The target is the lipoprotein-anchoring transpeptidase ErfK/SrfK from Chitinivorax, or possibly one domain of it: MLTNTLKWLLLWTAPAMAAPDDWVRIDTGQQVLTVLSAQGEIRAQFADISIGRGGVTKVHYRGDHTTPLGEFHIVAIRRPHRYDAFYALDYPQPAHAALALADGKIQPATQARIARTKPFSLPPTDTPLGGGIGIHGIGRGSLAVHQAFNWTNGCVALTNAQLHELGHYIGVGTRVVIQE

The starting design is a 74-residue minibinder: MELIPYTKEEITEIVKKFLEELKKTGVKRANEKFAEVLKEERMSEESQDIAQKTLYAELAEQNGADPKVYDDLQ

A model of the two together, with the target as the first chain:
């Protein structure tokens, strides 16, 4: 009995891991978006992503066209959208507000407004740090523009086909890391 | 160090010339190359903003896409 039970247990191991703990890594230097399991297995990978035409930054300010580095969560999904779909990120984070305060770019009251945002919720978008940072497609735009330029105002752009495929792995609450 | 406020027509010709060179070289992520052109032309800040929008719109149109997608980039 014990030896037969062990054989059956070994044959029944390794159901597929649940997708809810999948997370997104965006490598801005390589310009690749990777979907990873909690254990670090690559679930999907998308090359030739586009970022803000101003490049990357530690702290994005409204109108500077930069993509902010950091750890975020998807807090809303908007469809239809002029860029096909829009996955909203919770920028700015408390860490961004702390840096902006230290740099003299915001007042302490503004830093406090951002810092008291509930987890996994959209922060205020009316501060000098702006908002509206997300992951989206090219909509009716040009693949040629997407391939030749970083063209966004700070968002991360994929092709519409890549974004559709990405949508199978992500949702509200998915962790997104934007890094160099 | 005098900056020049180009007309839209002049900007469009600069953009078309840049795009012709881009096609020949095949450079990807050509943001810095374009910025070098704008600096060499001594474009005013206002003309540079127009040039960025014109760049994306012209390339989109040449490839059969909607140039208006890029009108709202700020």
């Amino acid at each position: 009995m014990l030896t037969n039970t062990l054989k059956w247990l070994l044959l029944w191991t390794a159901p597929a891991m649940a997708a809810p703990d999948d997370w997104v890594r965006i490598d801005t230097g390589q310009q690749v978006l990777t979907v990873l399991s909690a254990q670090g297995e690559i679930r999907a990978q998308f090359a030739d992503i586009s970022i803000g035409r101003g490049g990357v930054t530690k702290v994005h300010y409204r109108g500077d066209h930069t993509t902010p580095l950091g750890e975020f969560h998807i807090v809303a999904i908007r469809r239809p959208h002029r860029y096909d779909a829009f996955y909203a990120l919770d920028y700015p984070q408390p860490a961004h507000a702390a840096l902006a305060l230290a740099d003299g770019k915001i007042q302490p009251a503004t830093q406090a407004r951002i810092a008291r945002t509930k987890p996994f919720s959209l922060p205020p978008t009316d501060t000098p740090l702006g908002g509206g940072i997300g992951i989206h497609g090219i909509g009716r735009g040009s693949l040629a523009v997407h391939q030749a330029f970083n063209w966004t105002n700070g968002c991360v752009a994929l092709t519409n086909a890549q974004l559709h495929e990405l949508g199978h792995y992500i949702g509200v609450g998915t962790r997104v890391v934007i890094q160099e | 160090m005098e900056l020049i406020p180009y007309t839209k027509e002049e900007i469009t010709e600069i953009v078309k010339k840049f795009l012709e060179e881009l096609k020949k070289t095949g450079v990807k992520r050509a943001n810095e190359k374009f910025a070098e052109v704008l600096k060499e032309e001594r474009m005013s800040e206002e003309s540079q903003d127009i040039a960025q929008k014109t760049l994306y719109a012209e390339l989109a149109e040449q490839n059969g896409a909607d140039p208006k997608v890029y009108d709202d980039l700020q």

The site centers on a short target helix, Leu143 to Ala148, and its flanking loops, which carry Arg140 to Ser142 and Phe149 to Asn153. Nearby loops contribute Arg53, Arg82 and Tyr83. At the start, binder residues from helices 1, 2 and 3 gather around the target's Phe149, while helix 4 and the tail run past Gly141 and Trp151.

All the structures and binding effects we discuss come from computer prediction, not from experiments. Each variant is built on, and compared with, the best design so far, which we call the reference.

We begin with Gln74Pro, at the tip of the binder's tail, which is predicted to be tolerated. Glutamine uses its backbone to hydrogen-bond to the target's Asn153. Proline still bonds there and also rests against the target's Tyr83 and His136. The extra packing brings no computed advantage, so the starting design remains the reference.

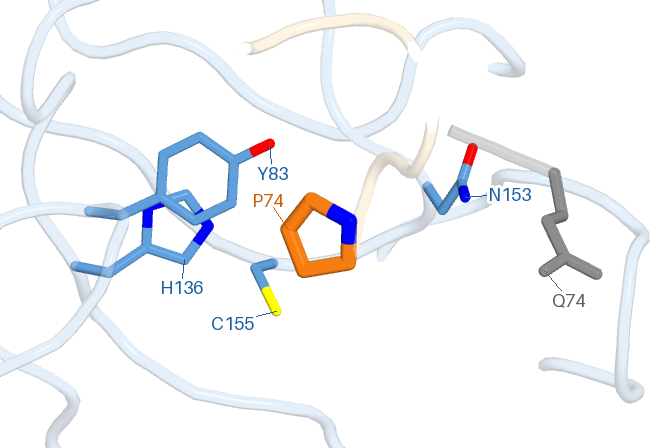
Gln74Pro near the target's Tyr83, His136 and Asn153, with the old binder laid onto the new pose, the old side chain gray, the new one orange and target residues blue. Here and below, any dashes link polar atoms that lie close in one sampled model; the text follows the consensus of the predictions, so the two can differ.

Asn31Met, in helix 2, is strongly disfavored by the calculation. Asparagine lies against the target's Phe149 and Asn150 and hydrogen-bonds to the Asn150 backbone. With methionine, the model cannot place the binder reliably, so we have no new contacts to read. Losing a short, polar anchor is a plausible cause.

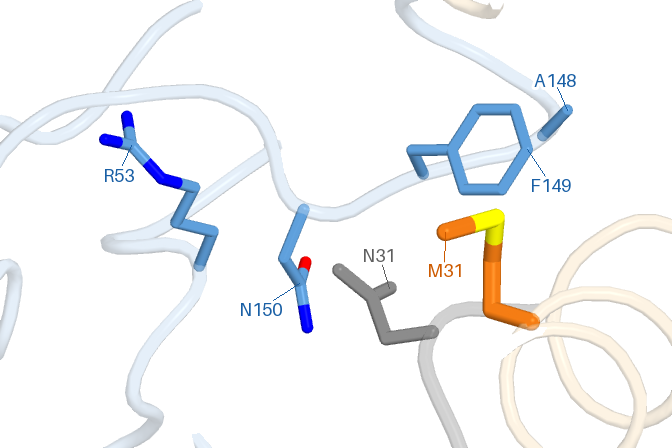
Asn31Met laid onto the earlier pose, near the target's Ala148, Phe149 and Asn150.

Leu59Phe with Ala60His, both in helix 3, is predicted to be severely damaging. Leucine covers the target's Ala144, Val145 and Phe149, while alanine just grazes Ser142 and Val145. Again no trustworthy complex emerges. The rings may crowd the target helix, though we cannot say which is responsible.

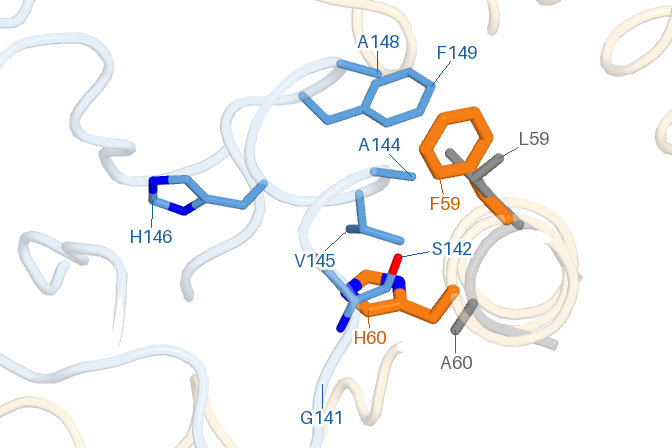
Leu59Phe and Ala60His laid onto the earlier pose, near the target's Ser142, Ala144, Val145 and Phe149.

Combining Asn31His with Leu55Phe, in helix 3, is computed to be highly unfavorable. Both new rings touch the target's Phe149, as their predecessors did, but histidine lacks asparagine's bond to Asn150. The binder's Phe18 and Leu22 also come away from Phe149. Either change could be disturbing the fit around that ring.

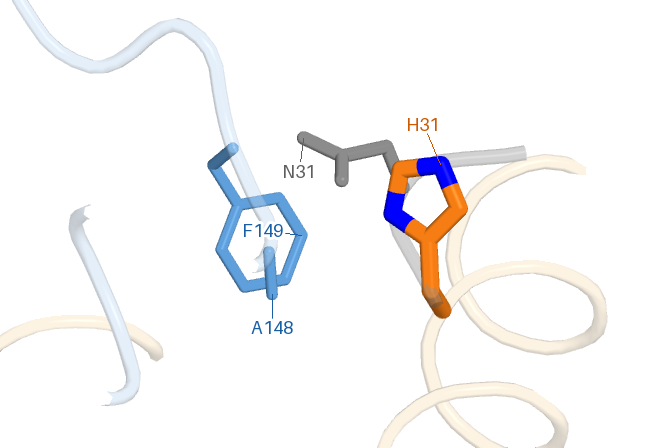
Asn31His beside the target's Ala148 and Phe149, with the old binder laid onto the new pose.

Ala35Lys, in helix 2, is predicted to be advantageous. Alanine makes no lasting contact, whereas lysine is long enough to donate a hydrogen bond to the backbone of the target's Arg53. The binder's Asp49 also gains a salt bridge to that arginine, and its Val69 a backbone bond to Tyr83. The benefit may come from these contacts together. This variant becomes the reference.

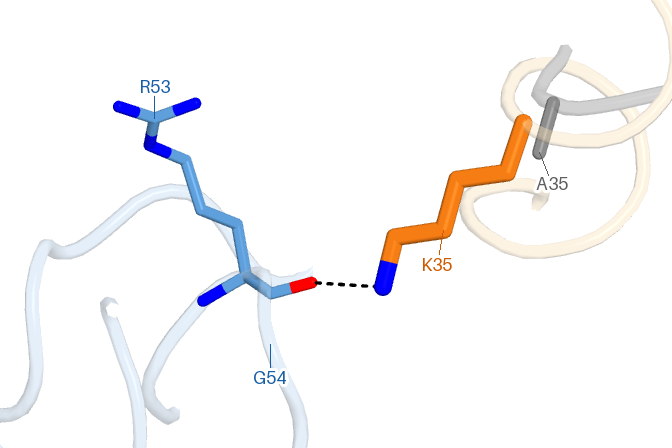
Ala35Lys beside the target's Arg53 and Gly54.

Leu59Tyr with Ala65Asp, in the loop after helix 3, is computed to be neutral. Tyrosine extends leucine's coverage to the target's Ala148. Aspartate turns alanine's packing against the target's Gly141 and Ser142 into a hydrogen bond with Ser142. However, the binder's Asp66 leaves Arg140 and its Asp49 loses the salt bridge. Gains and losses may cancel, and the reference stands.

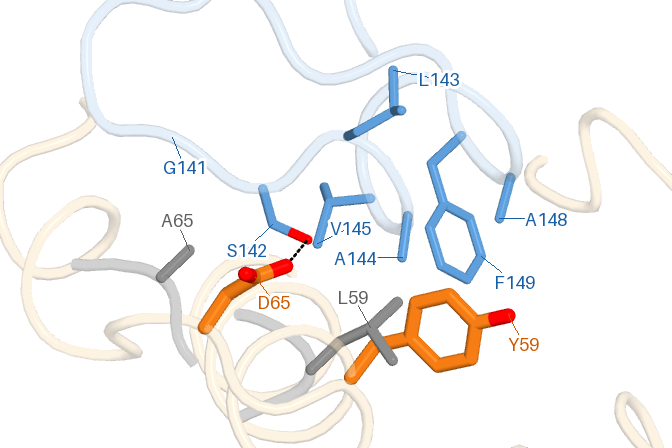
Leu59Tyr and Ala65Asp along the target's Ser142, Ala144, Val145, Ala148 and Phe149.

The calculation heavily disfavors Ala60Gln. Where alanine hardly meets the target, glutamine presses on Gly141, Ser142 and Val145 and hydrogen-bonds to Ser142. Meanwhile the binder's Asp49, Tyr56 and Asn63 lose contacts with Arg53, Asn150 and Ala144, respectively. A larger residue here probably nudges helix 3 out of place, showing how local contacts can come at the expense of overall fit.

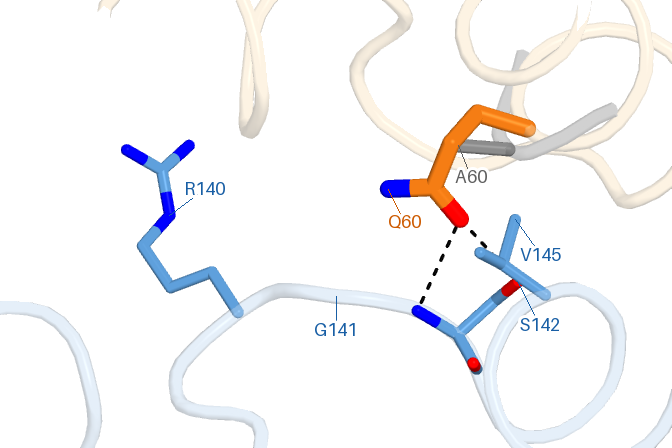
Ala60Gln beside the target's Gly141, Ser142 and Val145.

Gln52Trp, in helix 3, together with Ala65Asp is computed to be favorable. Glutamine only brushes the target's Arg53, but tryptophan packs against it, and a broad aromatic face suits arginine's flat, charged group. Aspartate again bonds to Ser142, while the binder's Tyr56 leaves Arg53 and its Asp66 leaves Arg140. The earlier neutral result with Asp65 points toward tryptophan as the helpful change, without isolating it. Both enter the reference.

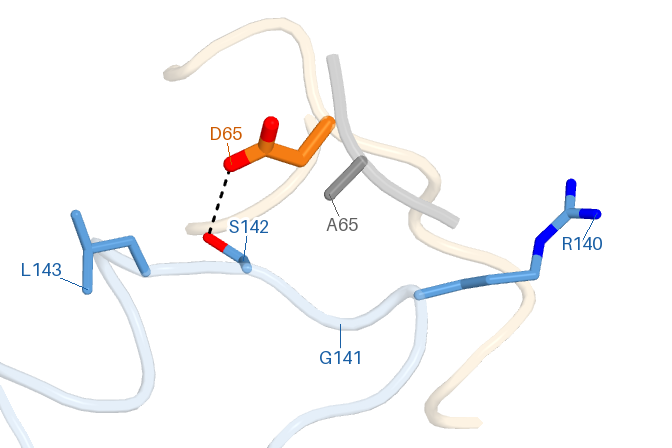
Ala65Asp near the target's Arg140, Gly141 and Ser142.

Ala30Glu, in helix 2, with Ala60Val is predicted to be very damaging. Ala30 pairs backbone to backbone with the target's Ala148 and touches Phe149. Glutamate holds neither contact firmly, and the binder's Asn31 slips off Phe149 too. Valine, like the alanine it replaces, scarcely reaches Ser142 and Val145. Both positions may be short of room, but their effects cannot be separated.

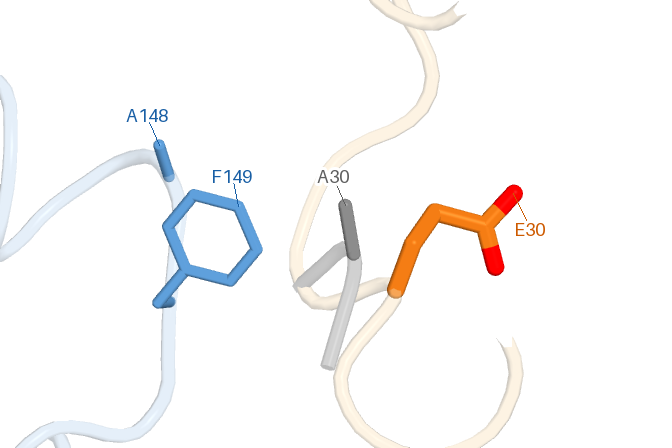
Ala30Glu beside the target's Ala148 and Phe149.

Leu73Ile, in the tail, is predicted to be tolerated. Isoleucine keeps leucine's packing on the target's Trp151 and its backbone bond to Asn153, and adds packing on Thr152 and Asn153. Either hydrophobic shape seems adequate, and we keep the reference.

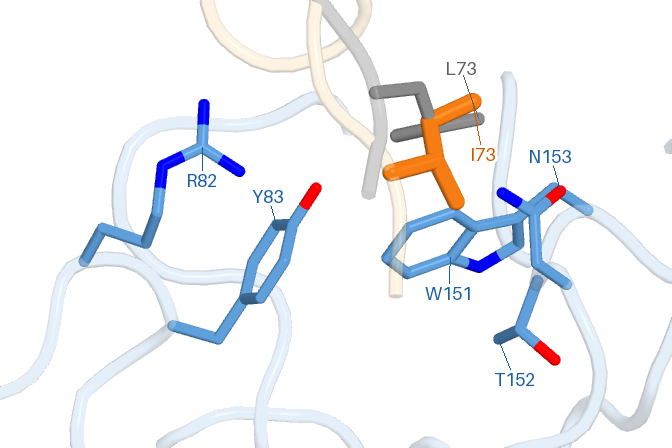
Leu73Ile beside the target's Trp151, Thr152 and Asn153.

Leu73Val with Gln74Met likewise comes out neutral in the calculation. Valine makes the same contacts as isoleucine. Methionine gives up glutamine's backbone bond to the target's Tyr83, still bonds to Asn153, and lies against Arg82, Tyr83 and Phe86. The tail appears permissive, perhaps because its hydrogen bonds rely on the backbone. Neither change is retained.

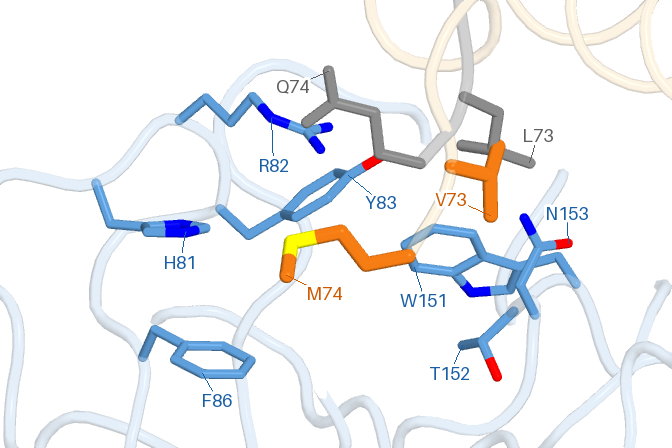
Leu73Val and Gln74Met among the target's Arg82, Tyr83, Phe86, Trp151 and Asn153.

A variant combining Leu55Phe, Leu59Tyr, Val69Ile in helix 4 and Asp72Lys in the tail is disfavored by the calculation. Phe55 stays on the target's Phe149, Tyr59 adds Ala148, and Ile69 shifts its packing from Arg140 to Tyr83 and Gly141. Lys72 forfeits aspartate's salt bridge, putting a positive charge near the target's Arg82. The binder's Phe18 also leaves Phe149, as in the earlier Phe55 variant. Charge and crowding are both reasonable suspects.

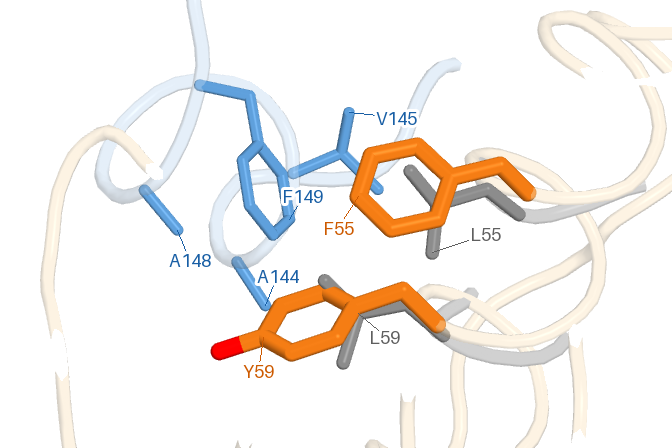
Leu55Phe and Leu59Tyr near the target's Ala144, Val145, Ala148 and Phe149.

The combination of Ala30Gly, Tyr56Phe in helix 3, Leu59Tyr and Leu73Ile is favored by the calculation. Glycine gives up packing on the target's Phe149 but preserves the backbone bond to Ala148. Phe56 keeps tyrosine's contacts with Val145, Phe149 and Trp151 and adds Arg53. Tyr59 again reaches Ala148, and Ile73 stays on Trp151. The aromatic rings may fit this largely hydrophobic patch better, but no single change can take the credit. All four pass into the reference.

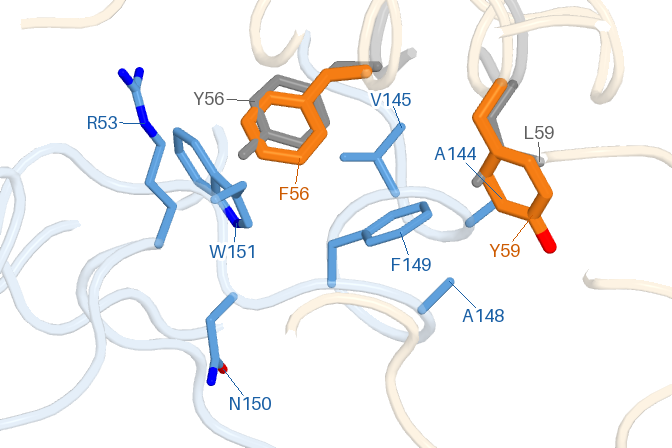
Tyr56Phe and Leu59Tyr against the target's Arg53, Val145, Ala148, Phe149 and Trp151.

Lys35Trp is computed to be neutral. In the current reference, lysine only skims the target's Arg53, Gly54 and Gly55, while tryptophan hydrogen-bonds to the Arg53 backbone. A positive charge therefore seems unnecessary at this position, at least in this design. Lysine stays.

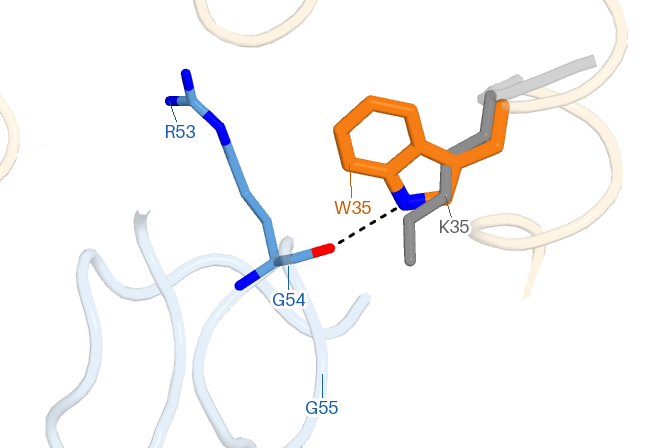
Lys35Trp near the target's Arg53, Gly54 and Gly55.

Lys28Met and Arg29Tyr, in the loop before helix 2, joined by Phe56Tyr and Asp65Glu, are computed to be unfavorable. Position 28 hardly touches the target either way. Tyr29 keeps arginine's bond to the target's Ile49 backbone but loses those to His146 and Asn150. Tyr56 trades packing on Arg53 for a bond to the Asn150 backbone, and Glu65 adds bonds to the backbone of Leu143 and Ala144. Losing the flexible donor at 29 may outweigh the gains, though this variant cannot establish that.

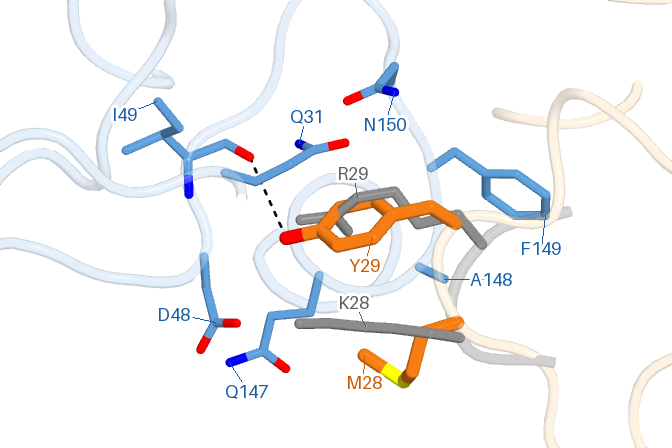
Lys28Met and Arg29Tyr near the target's Gln31, Ile49, Ala148, Phe149 and Asn150.

Tyr70Leu, in helix 4, is predicted to be damaging. Tyrosine hydrogen-bonds to the backbone of the target's Ser142 and packs on Ser142, Val145 and Trp151. Leucine touches Gly141, Ser142 and Val145, but loses both that bond and Trp151. The binder's Ile73 also loses its bond to Asn153. Tyrosine's reach and hydroxyl probably both help hold this end of the binder.

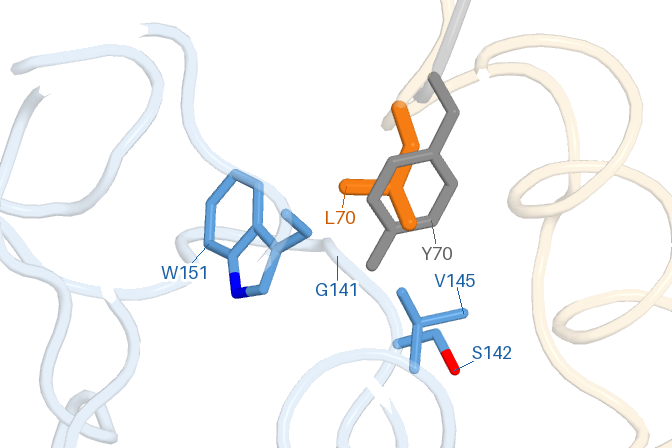
Tyr70Leu among the target's Gly141, Ser142, Val145 and Trp151.

Arg29Lys is predicted to be tolerated. Lysine preserves the hydrogen bonds to the target's Ile49 and His146 backbone, and exchanges the one to Asn150 for one to the Gln147 backbone. This fits the idea that a long, positive donor suits these backbone carbonyls. The reference keeps arginine.

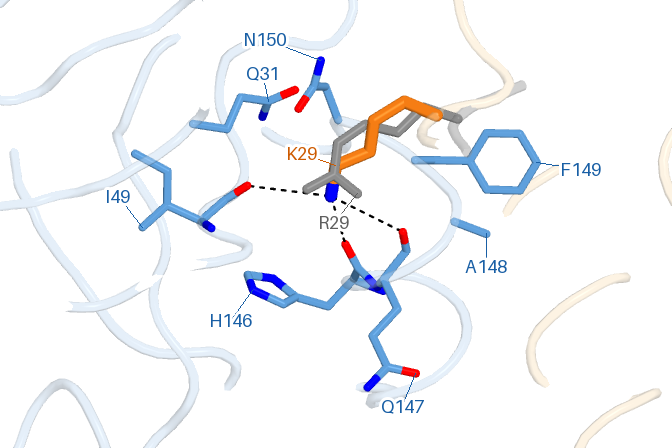
Arg29Lys among the target's Gln31, Ile49, His146, Gln147 and Asn150.

Asp49Asn, in helix 3, makes no appreciable difference in the calculation. The salt bridge to the target's Arg53 becomes a hydrogen bond, suggesting that an uncharged polar partner is enough. The change is not adopted.

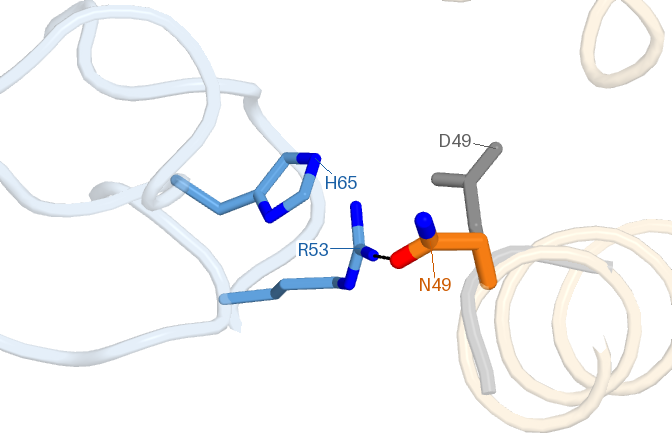
Asp49Asn near the target's Arg53 and His65.

The best design overall carries Ala30Gly, Ala35Lys, Gln52Trp, Tyr56Phe, Leu59Tyr, Ala65Asp and Leu73Ile. The calculation favors it strongly over the start and models its interface with confidence.

Its sequence is: MELIPYTKEEITEIVKKFLEELKKTGVKRGNEKFKEVLKEERMSEESQDIAWKTLFAEYAEQNGDDPKVYDDIQ

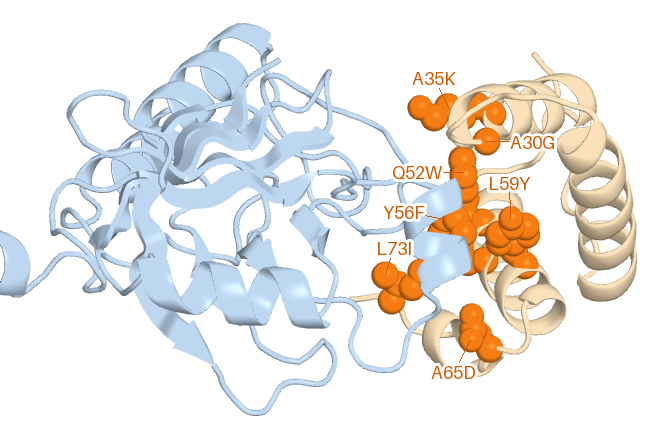
The final complex, with the target pale blue, the binder pale orange and side chains that differ from the start shown as orange spheres.

So what does this target want? The predictions favor a hydrophobic cradle around its Phe149, built from the binder's Phe18, Leu22, Leu55, Phe56 and Tyr59, with the last two also covering Val145. Beside that, they favor backbone recognition: arginine or lysine at binder position 29, a very small residue at 30 to pair with the target's Ala148, and asparagine at 31 to bond to Asn150. Tyrosine at 70 links the target's Ser142 to Trp151.

Around the edge, the favored design meets the target's Arg53 with tryptophan at 52 and a hydrogen-bond acceptor at 49, and offers aspartates at 65 and 72 to Ser142 and Arg82. Lysine or tryptophan serves at 35, a branched hydrophobic residue suffices at 73, and 74 is forgiving.

The predictions argue against enlarging the binder's Ala60, putting methionine in place of Asn31, or swapping Tyr70 for leucine. Glutamate at 30, histidine at 31, phenylalanine at 55, tyrosine at 29 and lysine at 72 also deserve caution, although each appears only alongside other changes. Above all, the predictions favor added contacts that leave the fit around the target's Phe149 and its neighboring helix intact.